# Mutations in a minibinder against an FrmR family regulator

The target is a DNA-binding transcriptional regulator of the FrmR family, from Pseudomonadota.

Target sequence: MRKDIKASCQKRLSRIEGQVRGLSKMVDEDRYCIDIVTQISAVRAALRRVEEEVLRDHVSHCVEHAITSGNKTDQREKIAELMAVIGRSDR

Starting binder sequence: MSIKDKIRLIMEAHRRNSGSILRALKRESRAEIEGLPESERERMRRAVARTDNAYVMALILIALLVQVHGLRGAREALREAEAAESQ

The structures and binding effects described here, however plausible, are computed rather than measured.

## I7N/Q67M

Variant I7N/Q67M shows a predicted loss in affinity relative to the reference, the best design so far, which remains the starting binder. Binder I7, in helix 1, rests against target M83, and binder Q67, in helix 4, hydrogen-bonds to target R56. Asparagine is a poor partner for methionine, and the new M67 cannot replace an amide's hydrogen bond. Either could matter, but the candidate cannot be placed reliably on the target.

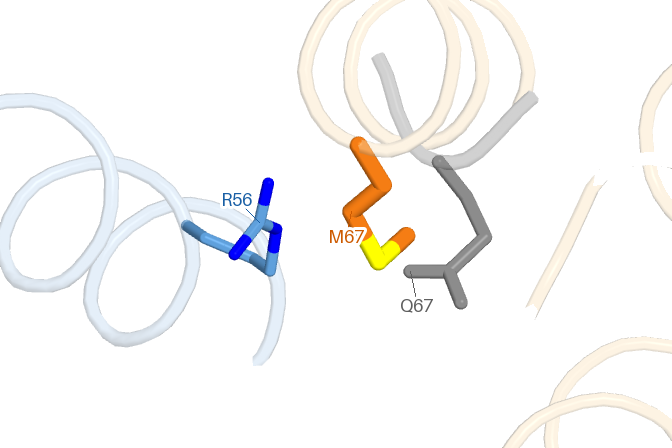
Q67M beside target R56, with the old side chain in gray, the new one in orange and the target in blue. Each close-up shows one of several predicted models, with close polar atoms joined by dashes; only those that persist from model to model count as bonds in the text.

## R75V/R79Q

The binder bearing R75V/R79Q is predicted to hold the target less well than the reference. In helix 5, binder R75 forms a salt bridge with target D90 and hydrogen-bonds to the backbone of target I86 and R88, whereas binder R79 only grazes the target. No dependable structure emerges, but valine can make none of these polar bonds, so R75V is the likelier cause.

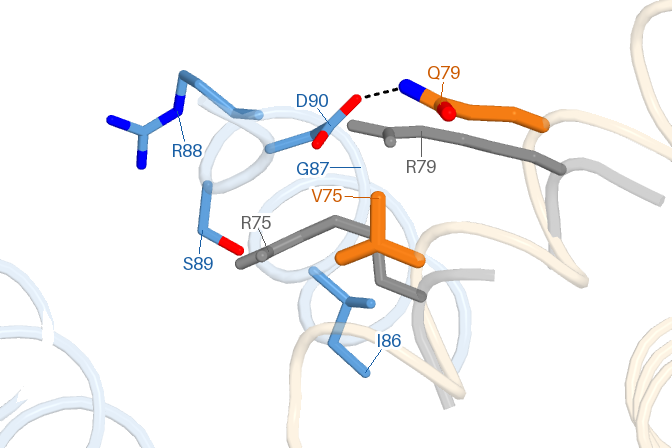
R75V/R79Q with target I86, G87, R88, S89 and D90.

## L78K

Modeled next is L78K, which appears to leave binding about the same. Binder L78, in helix 5, lies against target M83 and I86. Lysine keeps both contacts, probably through its hydrocarbon stem, and adds target G87, while binder I60 loses touch with target I67. The reference stands.

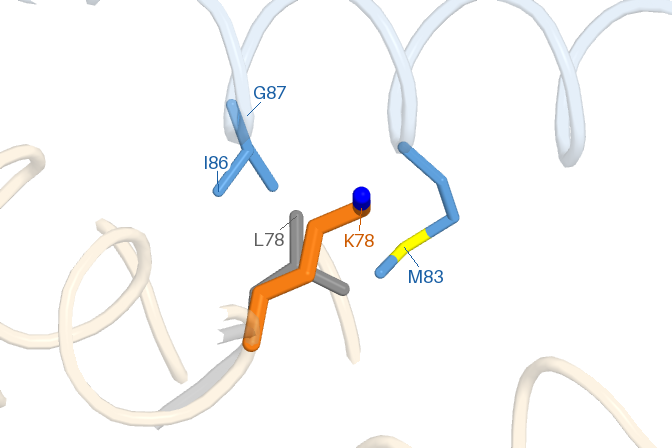
L78K with target M83, I86 and G87.

## I10R/A74L

For I10R/A74L, the prediction is a loss in affinity. Binder I10, in helix 1, sits against target M83, and binder A74, in helix 5, scarcely reaches target I86. A charge beside M83 is a plausible liability, but the candidate's placement is uncertain and the two effects cannot be separated.

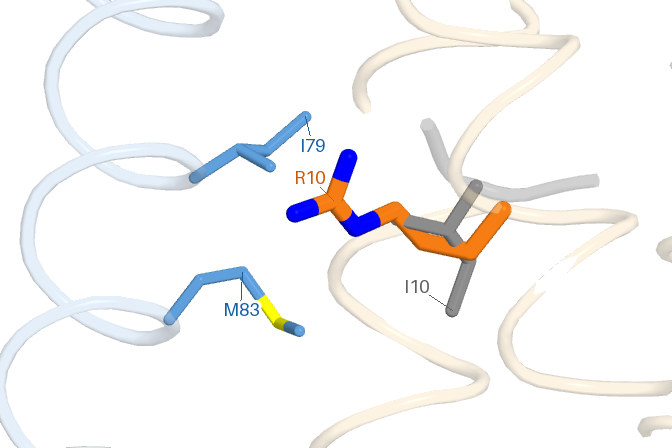
I10R with target I79 and M83.

## L59Y/I62M

The binder bearing L59Y/I62M is expected to bind less well than the reference. Both positions lie in helix 4: L59 nestles among target V63, Q75, K78 and I79, and I62 meets target I79, L82 and M83. Tyrosine may be too bulky for the leucine's site, although no trustworthy model shows which mutation is responsible.

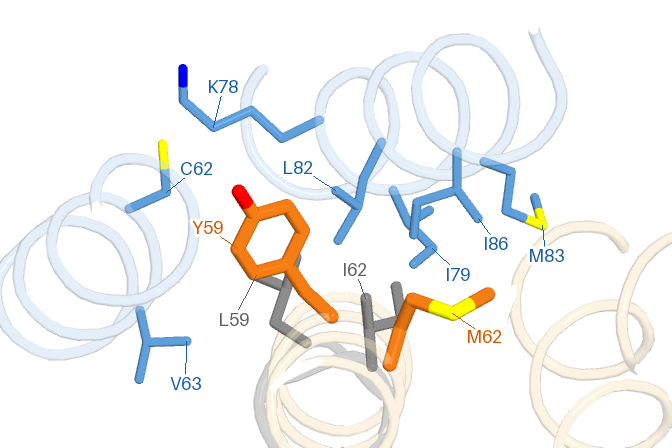
L59Y/I62M with target residues including V63, K78, I79, L82 and M83.

## Y55S/R79T

When Y55S/R79T is modeled, it appears to impair binding. Binder Y55, in helix 4, spreads across target K72, Q75, R76 and I79, a surface that serine is too small to cover. Since binder R79 is peripheral, removal of the ring is the more probable cause, though the new contacts are unresolved.

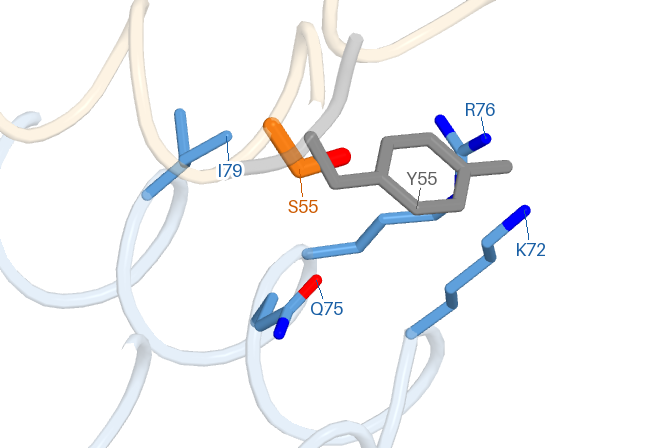
Y55S with target K72, Q75, R76 and I79.

## A63E

Variant A63E gives a large predicted gain in affinity. Binder A63, in helix 4, only brushes target V59 and V63. Glutamate packs against both and against target S60, with which it also forms a hydrogen bond. The longer side chain seems to fill unused space while finding a polar partner for its tip. This candidate becomes the reference.

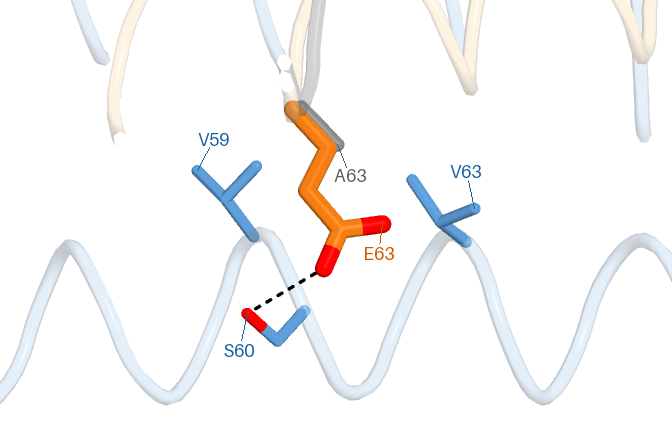
A63E with target V59, S60 and V63.

## N53I/L59A

The binder bearing N53I/L59A is predicted to bind far less well than the reference. Binder N53, in a loop, touches target K72 and hydrogen-bonds to target Q75, a bond that an isoleucine side chain cannot make. Alanine at binder position 59 removes most of the side chain that meets target Q75, K78 and I79. Both losses may contribute, and no reliable bound arrangement is found.

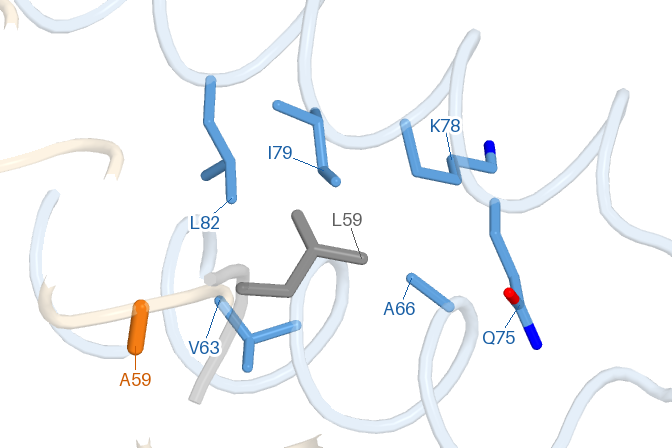
L59A with target residues including Q75, K78 and I79.

## L71I/A74F

Modeled here is L71I/A74F, in helix 5, and it appears to enhance binding. Binder I71 keeps the leucine's contacts with target E52, L55 and I86. Binder F74 covers target M83 and I86, where alanine hardly reached I86. Elsewhere, binder V66 gains target R56, binder L78 loses target I86, and binder R72 approaches the like charge of target R48. The ring's added nonpolar contact is an attractive explanation, but neither mutation is tested alone. Both are carried forward.

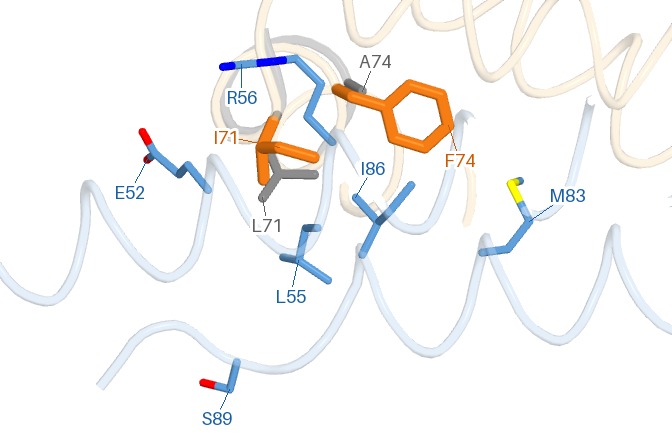
L71I/A74F with target residues including E52, L55, M83 and I86.

## N53W

For N53W, the computed result is a large loss in affinity. The complex is too uncertain to interpret, but this single mutation shows that the loop position is sensitive. Tryptophan probably forfeits the hydrogen bond to target Q75 and may crowd target K72. A need for a small polar residue would also fit the result for N53I/L59A.

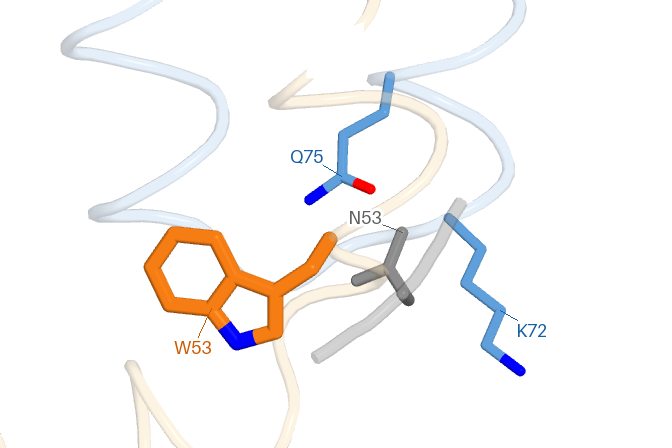
N53W with target K72 and Q75.

## V56G/I62M

The binder bearing V56G/I62M is predicted to hold the target better than the reference. In helix 4, glycine gives up most of the valine's contact with target I67 and Q75, while binder M62 retains target I79, L82 and M83. Binder R75 gains a salt bridge to target E51 and packing against target I86, and binder M11 loses target M83.

The local contacts do not explain the gain, which may reflect a small shift in how the binder sits. Both mutations enter the reference. Because I62M is acceptable here, L59Y becomes the stronger suspect in L59Y/I62M.

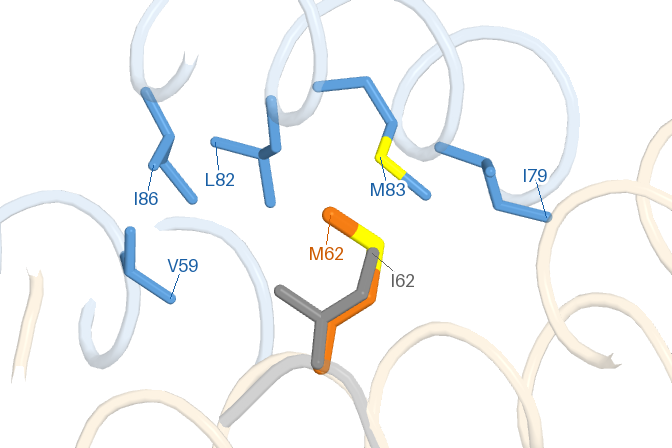
I62M with target V59, I79, L82, M83 and I86.

## R15H

In the model, R15H appears to leave binding essentially unaffected. Arginine and histidine alike only skim target R76 from this position in helix 1, so there seems little to gain or lose. The reference keeps R15.

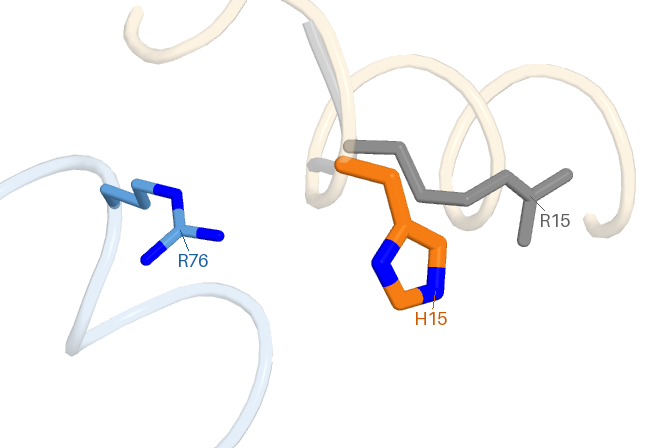
R15H with target R76.

## H14Y/A77G

Variant H14Y/A77G shows no appreciable change in predicted affinity. In helix 1, tyrosine lies against target R76, I79 and A80 as histidine does, and the backbone hydrogen bond to R76 persists, suggesting that either ring serves. Binder position 77, in helix 5, has no consistent target contact before or after. Binder R75 picks up target S89, but neither mutation is kept.

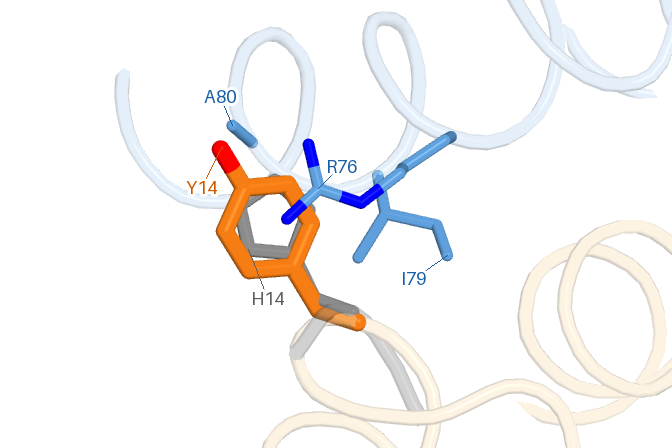
H14Y with target R76, I79 and A80.

## Y55Q/L59W

The binder bearing Y55Q/L59W is expected to bind far less well than the reference. Binder Y55 and L59 both press against target Q75 and I79. Glutamine removes a broad ring from one position, while tryptophan may overfill the other. With no credible structure this remains an inference, though it agrees with the earlier candidates altered at these positions.

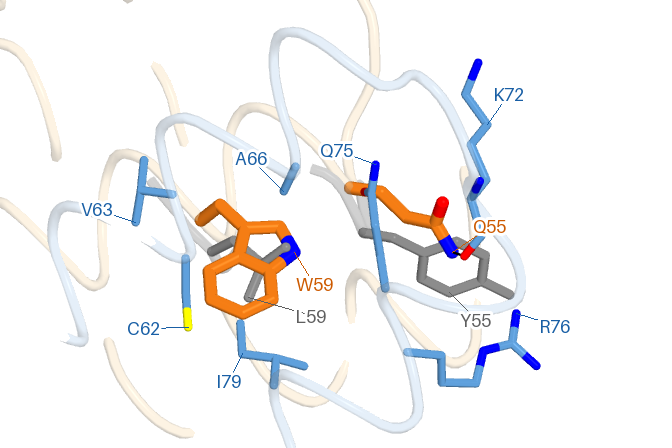
Y55Q/L59W with target residues including V63, K72, Q75, R76 and I79.

## I7M

Modeling I7M suggests that binding stays about the same. In the current reference, binder I7 makes only glancing contact with target M83, as does its replacement. Binder M11 regains that target residue while binder F74 loses it, changes that may offset each other. The reference is retained.

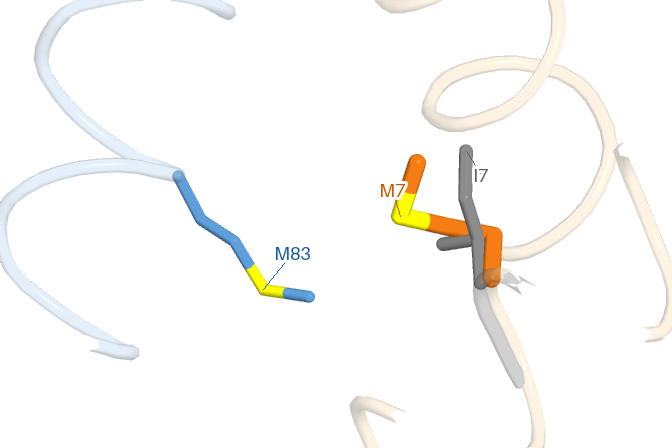
I7M with target M83.

## A58K/R72W

Variant A58K/R72W brings a predicted loss in affinity. In helix 4, lysine keeps the alanine's contact with target I79. In helix 5, tryptophan packs against target R48, removing a close pair of positive charges but also the arginine's salt bridge to target E52.

Binder H14 loses its backbone hydrogen bond to target R76 and its packing against target R76 and I79, perhaps displaced by the lysine. New contacts from binder L59 to target I67 and from binder V66 to target R56 apparently do not compensate. Neither mutation can be blamed alone, and neither is kept.

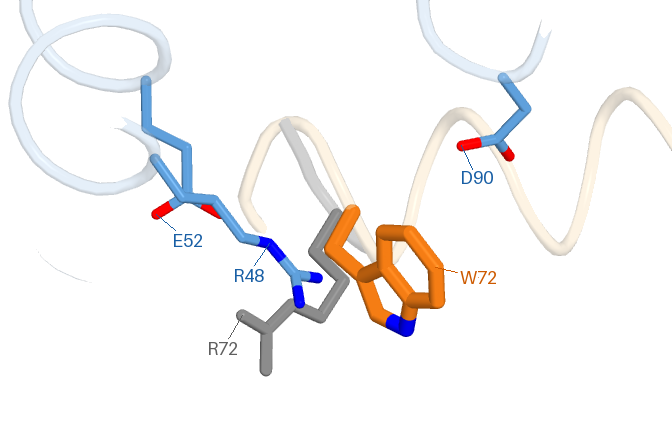
R72W with target R48, E52 and D90.

## V56G/I62M/A63E/L71I/A74F

The best design overall carries V56G/I62M/A63E/L71I/A74F. It is predicted to bind far better than the starting binder, and its interface is modeled with confidence.

Final sequence: MSIKDKIRLIMEAHRRNSGSILRALKRESRAEIEGLPESERERMRRAVARTDNAYGMALILMELLVQVHGIRGFREALREAEAAESQ

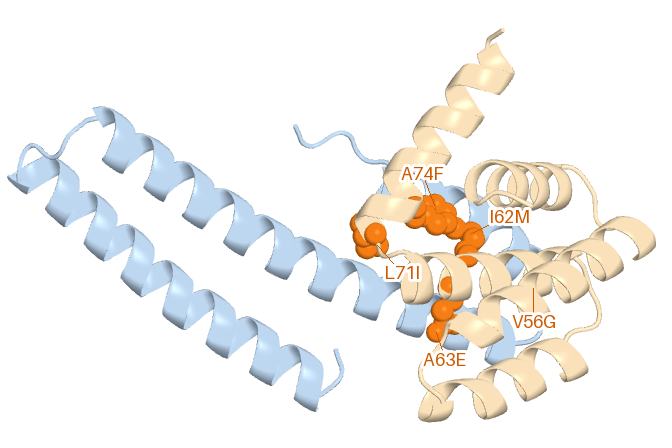
The whole final complex, with the target in pale blue, the binder in pale orange and the side chains that differ from the start as orange spheres.

## What the target wants from a binder

The predictions favor nonpolar cover for target I79, L82, M83 and I86. Binder L59 and M62 supply it from helix 4, I71, F74 and L78 from helix 5, and I10 from helix 1. Rings at binder positions 55 and 14 cover target R76 and I79, with histidine or tyrosine serving at 14.

Around this surface, the predictions favor polar side chains that reach a partner: binder N53 for target Q75, binder R75 for target E51 and the I86 backbone, and binder E63, the clearest single gain, for target S60.

They argue against tryptophan at binder position 53. Less directly, because the evidence comes from paired mutations, they discourage shrinking or enlarging L59, removing the ring of Y55, shortening R75, or placing a positive charge at position 10 or 58. Binder positions 15, 77 and 78 tolerate the replacements tried, but offer no predicted gain.